# Designing an antibody Fv against a Moraxellaceae transcriptional regulator

The target is a transcriptional regulator from Moraxellaceae, or possibly one domain of it.

Target sequence: MQPIRVTYNQACELLSIKRDALRQLVQKDPAFPKPYKQGSTRQAPVYFDYADLVAWHNNQKATNSEMEA

Starting Fv, with heavy chain (HC) and light chain (LC) each numbered sequentially: VH: QVQLQQPGAELVKPGASVRLSCKASGYDFTNSFMYWVRQRPGQGLQSIGGIFPYNGRTNFNERFKTKATLTVDKSSSIAYLQLNSLTSEDSAVYYCTRLFTLYLGWLFPYWGQGTLVTVSA VL: DIQMTQTTSSLSASLGDRVTISCRASQDVSNLLNWYQQKPDGTVKLLIYYATNLRSGVSSRFSGSGSGTDYSLTIKNLEQEDIATYFCQQGYSDHGTFGGGTKLEIK

The two are predicted to dock like this:
């Protein structure tokens, strides 16, 4: 069963990276999913769309294969 | 073979809009970020912005945020750049290119042939 | 914004020559520096990425060097097909800004 959305920490676990690396991806990689808030308050939880994370990973796999070819 | 096919030229009048196409083949269009770069006569290359066809999310250079609109047609594997309110300063060659990121930083390994846009009364 | 400077806008050389094209970034770009060839017909292709890595299918007559803010592209044994404009591009940030280009002509 696949999740619909994940927290910042869950995204780190899924990608096998630390929070600082995830922050760098969000800031620097234009293809990386942007996190969103569930709610309008400053304290509202922040999520990533799970399908968007998978799509980004597929992009990275394809680019690695094409550069090695 | 990866190919990005662009029409060679467009002649447009000041104040009009134009929609430039980039037809992609030979790779997974939906999961590859498409970027646009322009080159005004005698000048270098200037990044406009890009779109991720999977979900339509865009990333714009702020200078072009109101000038340009990016869309895709996933079923046809075509990316579009629409330029609005054209002036002679928009006369340039417009390239579509694929953006690769992460371990190699930002790089553009595949380019279309470019479309020459001429804005003339 | 990271500014990329190619101080030589035009360069003339002979067949068989070795030429070096320079590129300076306004800040350290951590070797995220790429080189492109733009032929007279407008065709653009990637030559070198990550400062020194030769793209598959590109002639070994091309090489890249440098680090920090200062980078170079070297072309040895110049051939007629090397007539082109050469651009550097930083891949560190700011939509991957490009240098102004160096036009190479053969005399």
């Amino acid at each position: 069963m696949q999740p619909i959305r994940v927290t910042y920490n869950q995204a780190c676990e899924l990608l096998s990276i630390k929070r600082d690396a995830l922050r760098q991806l969000v800031q620097k990689d234009p293809a990386f999913p942007k996190p969103y808030k569930q709610g309008s308050t400053r304290q509202a939880p922040v999520y990533f769309d799970y399908a968007d994370l998978v799509a980004w990973h597929n992009n990275q796999k394809a680019t690695n294969s094409e550069m090695e070819a | 073979q990866v190919q990005l096919q662009q029409p060679g030229a467009e002649l447009v009048k000041p104040g009009a809009s134009v929609r430039l196409s980039c037809k992609a083949s030979g790779y997974d269009f939906t999961n590859s970020f498409m970027y646009w770069v322009r080159q005004r006569p005698g000048q270098g290359l200037q990044s406009i912005g890009g779109i991720f066809p999977y979900n339509g999310r865009t990333n714009f250079n702020e200078r072009f945020k109101t000038k340009a609109t990016l869309t895709v047609d996933k079923s046809s594997s075509i990316a579009y750049l629409q330029l609005n309110s054209l002036t002679s300063e928009d006369s340039a060659v417009y390239y579509c290119t694929r953006l690769f990121t992460l371990y190699l930083g930002w790089l553009f390994p595949y380019w279309g042939q470019g479309t020459l846009v001429t804005v003339s009364a | 914004d990271i500014q990329m400077t190619q101080t030589t806008s035009s360069l003339s050389a002979s067949l068989g020559d070795r030429v070096t094209i320079s590129c300076r970034a306004s800040q350290d770009v951590s070797n995220l520096l790429n080189w492109y060839q733009q032929k007279p017909d407008g065709t653009v292709k990637l030559l070198i990425y990550y400062a020194t890595n030769l793209r598959s299918g590109v002639s070994s007559r091309f090489s890249g060097s440098g680090s920090g803010t200062d980078y170079s592209l070297t072309i040895k044994n110049l051939e007629q097909e090397d007539i082109a404009t050469y651009f550097c591009q930083q891949g560190y940030s700011d939509h991957g800004t490009f240098g102004g280009g160096t036009k190479l002509e053969i005399k």

Nothing here was measured: every structure and every effect on binding is a model's prediction.

## The HC loops around target P30

Trial 1 introduces HC T101H, and the design is predicted to bind far more weakly than its parent, the starting Fv. HC T101, in CDR3, hydrogen bonds to target D29 and Q60 and packs against target D29 and P30. With histidine, the model finds no reliable way to place the antibody. Histidine can also form hydrogen bonds, so the likelier problem is shape: its ring may not fit a space that suits a small, branched side chain.

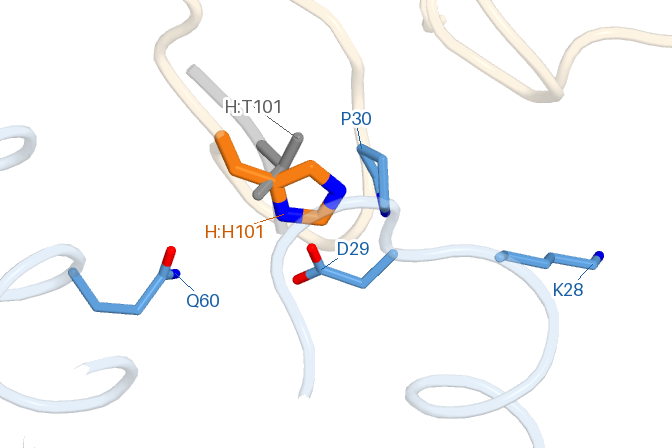
HC T101H beside target K28, D29, P30 and Q60, with the old side chain in gray, the new one in orange and target residues in blue. In every panel, a dashed line is a polar contact in that particular model; the text goes by what most predictions agree on, which may be fewer bonds.

Trial 2 pairs HC F52P with HC L102Y and comes out behind in the prediction. HC F52 only grazes target A31, A55 and N59, and proline makes no lasting contact there. HC Y102 reaches target M67, whereas the leucine had no steady partner. Other contacts shift too: HC Y54 gains a hydrogen bond to the target A31 backbone, while HC R57 loses its bonds to the backbone of target P30, A31 and F32. Proline may reshape CDR2, but the two mutations cannot be judged separately.

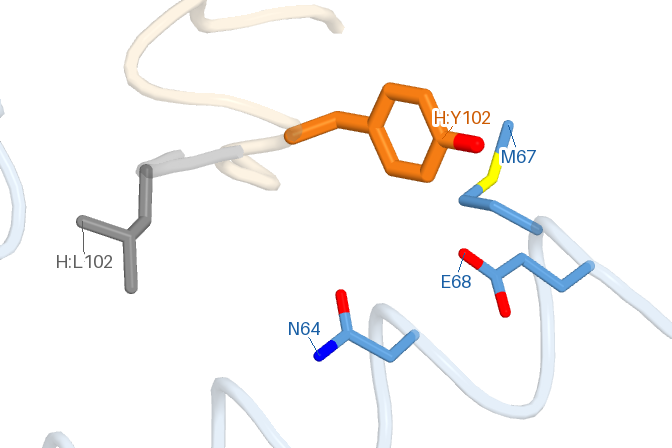
HC L102Y near target N64, M67 and E68, with the old binder laid onto the new pose.

In trial 3, HC W106F is predicted to destabilize the complex. The tryptophan packs against target P30 and hydrogen bonds to the backbone of target K28. Phenylalanine keeps the packing but has no ring NH to donate. LC Y92 picks up contacts with target K28, and LC R55 loses touch with target M67. The result suggests that this position benefits from an aromatic ring that is also a hydrogen bond donor.

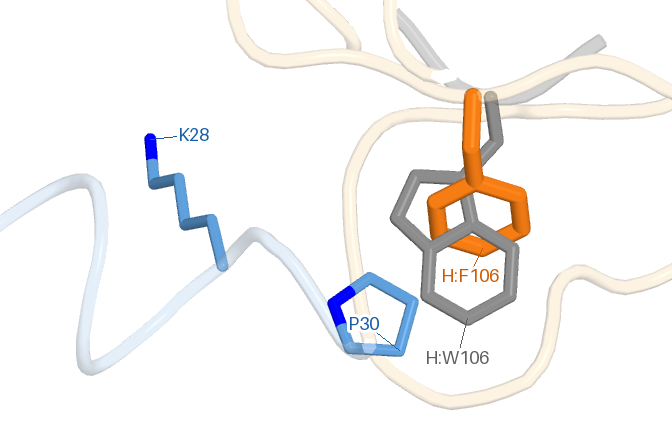
HC W106F with target K28 and P30.

## HC CDR2 and the CDR3 face toward target E66

Trial 4 combines HC R57I, L99Y, F100H and L102G, and the modelled interface deteriorates sharply. In the parent, HC R57 bonds to the target backbone from P30 to F32, HC L99 rests on target P30, and HC F100 covers target T63, E66 and M67. The variant has no dependable pose. A more polar ring at HC 100 could weaken packing and glycine at HC 102 could loosen the loop, but no single cause can be identified.

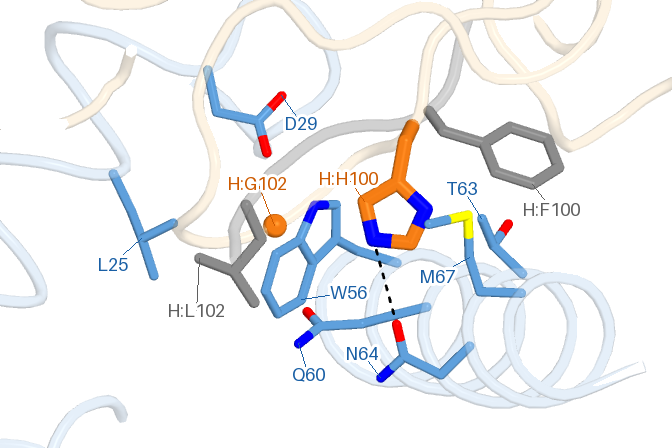
HC F100H and L102G among target L25, D29, W56, Q60, T63, N64 and M67.

With HC R57H, R98K and L102W plus LC S56Y, the design in trial 5 is much less likely to bind, by the model. Besides the backbone bonds of HC R57, these mutations put at stake a salt bridge from HC R98 to target E66 and a hydrogen bond from LC S56 to the backbone of target A69. Lysine keeps the charge of arginine but changes its reach and geometry, while tryptophan and tyrosine add bulk. No trustworthy pose emerges, and the loss belongs to the combination as a whole.

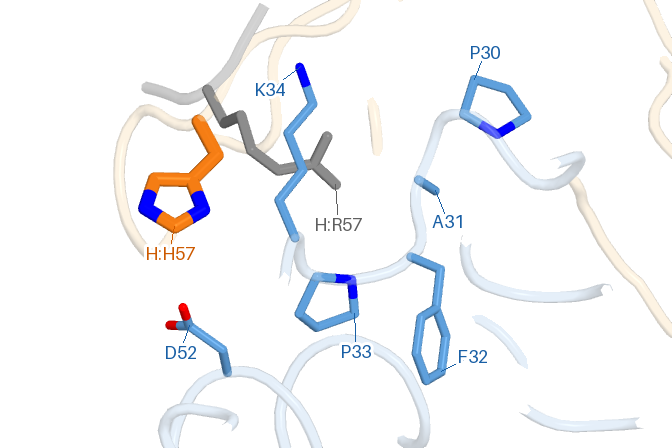
HC R57H near target P30, A31, F32, P33, K34 and D52.

Trial 6 makes HC P53A and LC T52N, and the design is predicted to bind more tightly. Neither position holds a steady target contact before or after. Nearby, however, HC F52 settles against target A31 and N59, and HC N31 against target N58, although LC R55 leaves target M67. Removing the proline may let CDR2 seat its neighbouring phenylalanine better, but the effect appears indirect and either mutation could contribute. Both are carried forward in the new parent.

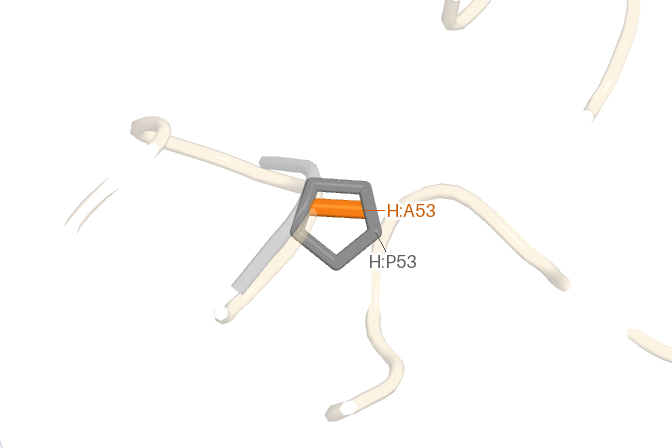
HC P53A, with no target residue close enough to be drawn.

HC R98H and L99F, tested together in trial 7, come out far behind in the prediction. The parent uses these positions for the salt bridge to target E66 and for packing on target P30. Histidine is shorter than arginine and mostly uncharged at neutral pH, so it is a poor substitute opposite a carboxylate. That is a plausible cause, although the model cannot settle on a pose and the larger residue at HC 99 may add to the cost.

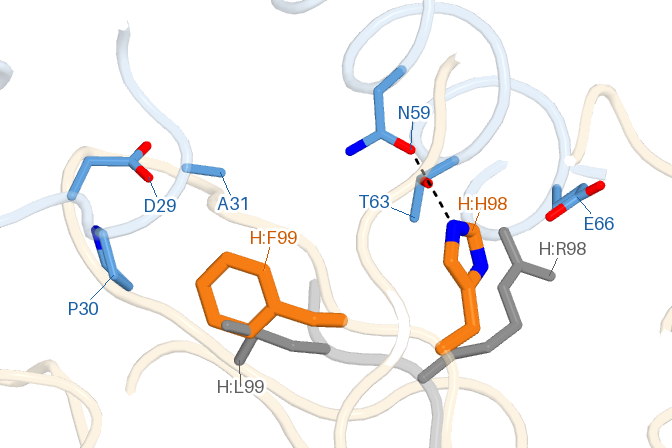
HC R98H and L99F with target D29, P30, A31, N59, T63 and E66.

Trial 8 tries HC L99F with HC R57S and is predicted to bind more weakly. In this parent, HC R57 bonds to the backbone of target P30 and F32 but also lies close to the like charge of target K34. Serine gives up those bonds and hydrogen bonds to target K34 instead. HC F99 still packs on target P30, yet the contacts that HC N31 and F52 gained in trial 6 disappear. Either mutation could be responsible. Because a pose survives here with HC F99, suspicion for its loss in trial 7 falls more on HC R98H.

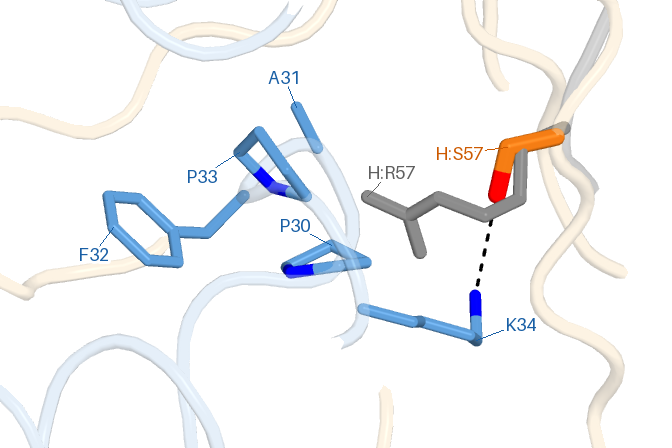
HC R57S beside target P30, A31, F32, P33 and K34.

In trial 9, HC F100Q and L104N are predicted to destabilize the complex severely. HC Q100 hydrogen bonds to target T63 and E66, but of the phenylalanine's packing on target T63, E66 and M67, it retains only that on T63. HC N104 merely brushes target Q24 and L25, against which the leucine packed. HC N31 and F52 also lose packing. Both mutations exchange a hydrophobic side chain for an amide, and the new hydrogen bonds apparently do not repay the loss of buried nonpolar surface.

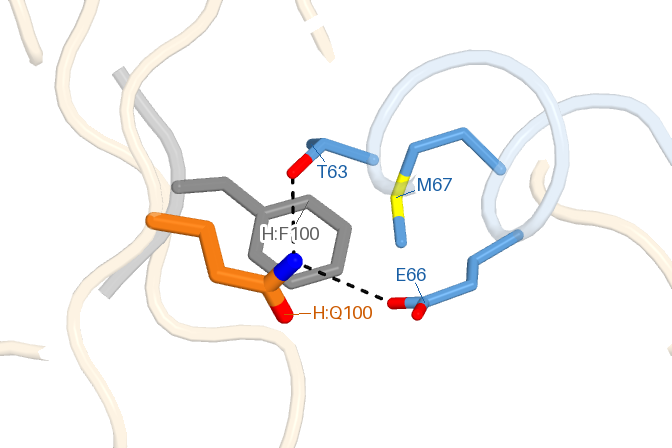
HC F100Q with target T63, E66 and M67.

## HC CDR1

Trial 10 makes HC F33Y alone, and predicted binding is essentially unchanged. Both rings pack against target P30 and A31. The added hydroxyl seems to be accommodated without finding a partner on the target, and the parent keeps its phenylalanine.

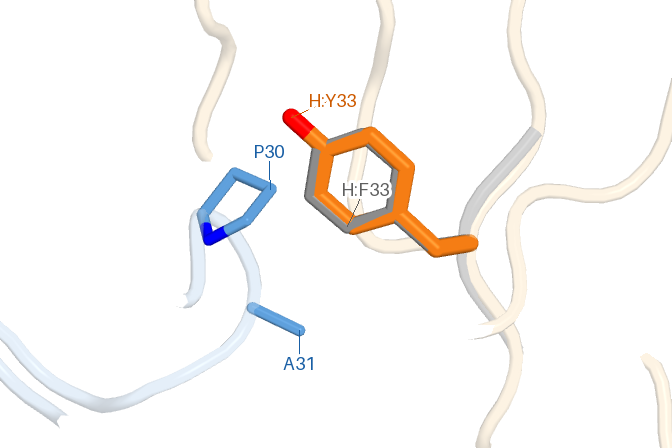
HC F33Y against target P30 and A31.

When HC N31E accompanies HC F33Y in trial 11, the design becomes far less likely to bind, by the model. HC N31 packs on target N58 and uses its backbone to hydrogen bond to target N59, whereas the variant has no convincing pose. Since HC F33Y alone is neutral on the same parent, the glutamate is the probable cause. A longer, charged side chain may be hard to accommodate so close to the target helix.

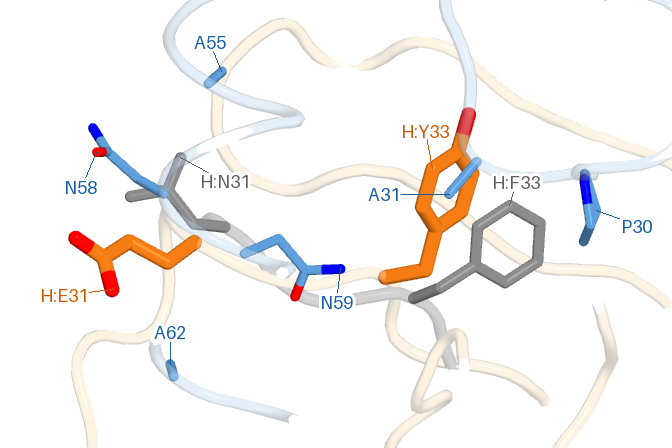
HC N31E and F33Y with target P30, A31, A55, N58, N59 and A62.

Trial 12 tests HC F33W, and the modelled interface deteriorates greatly. Tryptophan still packs on target P30 and A31, but its neighbours are displaced: HC F52 loses target A31 and N59, and HC N59 loses target P30. Read alongside trial 10, this suggests a size limit. A single ring fits, with or without a hydroxyl, while a fused ring probably crowds the adjacent CDR2.

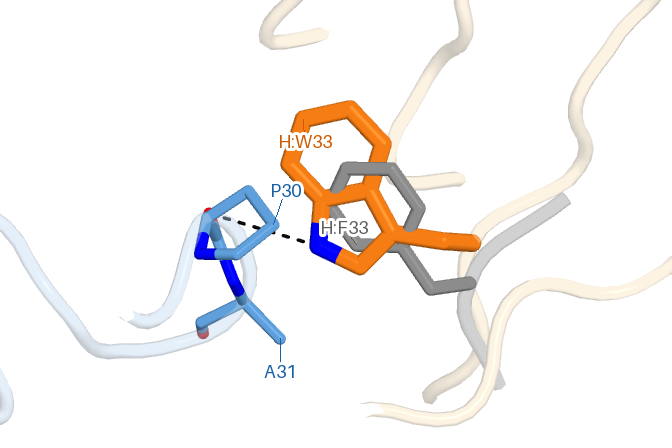
HC F33W against target P30 and A31.

## The HC arginines and the middle of CDR3

The mutations in trial 13 are HC R98E and L102Q, which are predicted to weaken binding greatly. HC R98E puts a negative charge where the parent forms its salt bridge with target E66. HC L102Q makes polar a side chain that, in this parent, packs on target T63, N64 and M67. The model yields no reliable pose. Charge repulsion and poorer hydrophobic packing are both reasonable explanations, and this pairing cannot distinguish them.

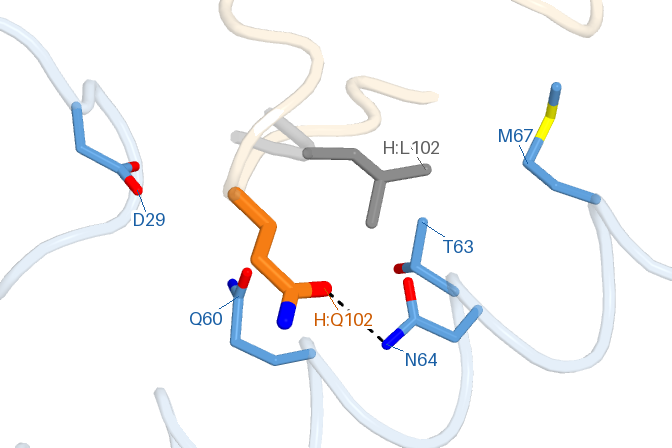
HC L102Q near target D29, Q60, T63, N64 and M67.

Trial 14 makes HC R57H by itself and comes out ahead in the prediction. The arginine's bonds to the backbone of target P30 and F32 are lost, but so is its close approach to the positive charge of target K34. Histidine only lightly touches target D52, and HC N55 now packs against that residue. Relief of repulsion may contribute, though it is no guarantee, since serine also removed the charge in trial 8, alongside HC L99F. The result suggests that the loss in trial 5 owed more to the accompanying mutations, albeit on a different parent. HC H57 is carried forward.

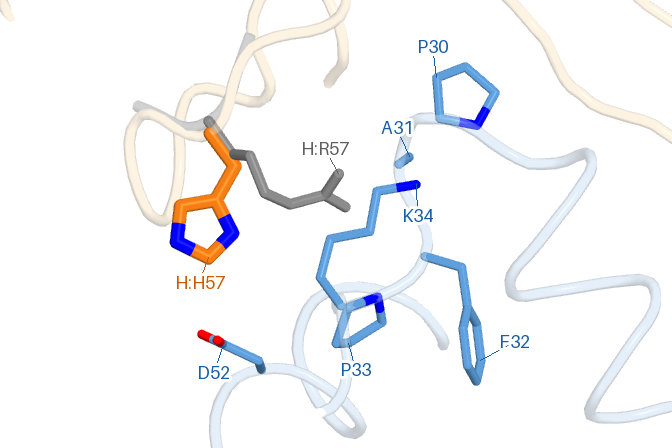
HC R57H with target P30, A31, F32, P33, K34 and D52.

Trial 15 brings together HC F33Y, T101V and L102I with LC Y92K, and the modelled interface improves. HC Y33 keeps the packing on target P30 and A31. HC V101 gives up the threonine's side-chain hydrogen bonds and its contact with target P30, but still packs on target D29 and bonds through its backbone to target Q60. Valine has nearly the shape of threonine, which supports the inference from trial 1 that fit matters more here than polarity.

HC I102 stays on target T63 and M67 while losing target N64. LC K92 makes a backbone hydrogen bond with target K28, which the tyrosine scarcely reached. All four mutations are kept, and none can take the credit alone.

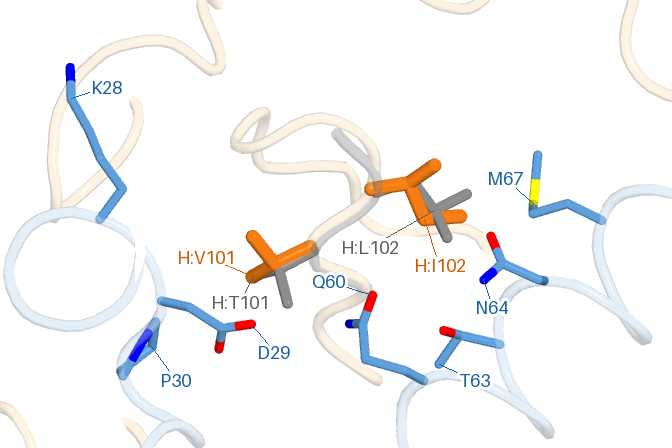
HC T101V and L102I among target K28, D29, P30, Q60, T63, N64 and M67.

## What the target asks of a binder

The best design is that of trial 15, carrying HC F33Y, P53A, R57H, T101V and L102I with LC T52N and Y92K. It is predicted to bind far more tightly than the starting Fv, and its interface is modelled with confidence.

Final sequences: VH: QVQLQQPGAELVKPGASVRLSCKASGYDFTNSYMYWVRQRPGQGLQSIGGIFAYNGHTNFNERFKTKATLTVDKSSSIAYLQLNSLTSEDSAVYYCTRLFVIYLGWLFPYWGQGTLVTVSA VL: DIQMTQTTSSLSASLGDRVTISCRASQDVSNLLNWYQQKPDGTVKLLIYYANNLRSGVSSRFSGSGSGTDYSLTIKNLEQEDIATYFCQQGKSDHGTFGGGTKLEIK

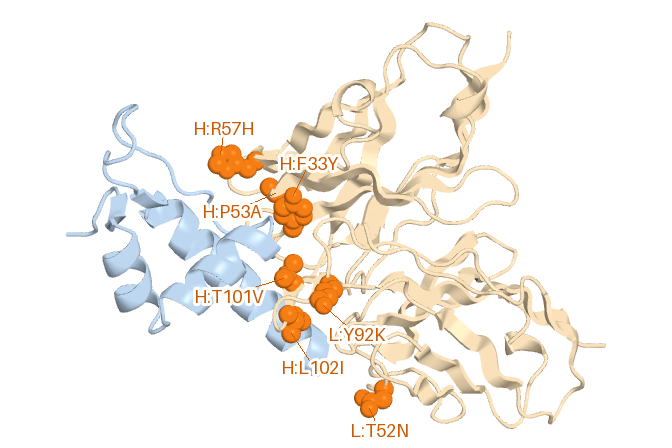
The final complex, with the target in pale blue, the binder in pale orange and side chains that differ from the start as orange spheres.

The predictions favor close-fitting, largely nonpolar side chains around the target loop from D29 to A31. That means phenylalanine or tyrosine at HC 33, leucine at HC 99, a small branched residue at HC 101, and tryptophan at HC 106, where it can also bond to the target K28 backbone. HC F52 bridges this loop and the helix at target A55, W56 and N59, with the compact HC N31 alongside.

Farther along that helix, the predictions favor hydrophobic cover for target T63 and M67 from HC F100 and I102, with HC L107, HC P109 and LC Y49 also meeting target M67. HC L104 covers target Q24 and L25. Target E66 pairs with HC R98, and every design that replaced this arginine fared much worse, though always with other mutations present. Near target K34, histidine is preferred to arginine at HC 57.

The changes to avoid, by the model, are extra bulk at HC 33 or 101, loss of the donor at HC 106, glutamate at HC 31, and combinations that make the hydrophobic face of HC CDR3 polar.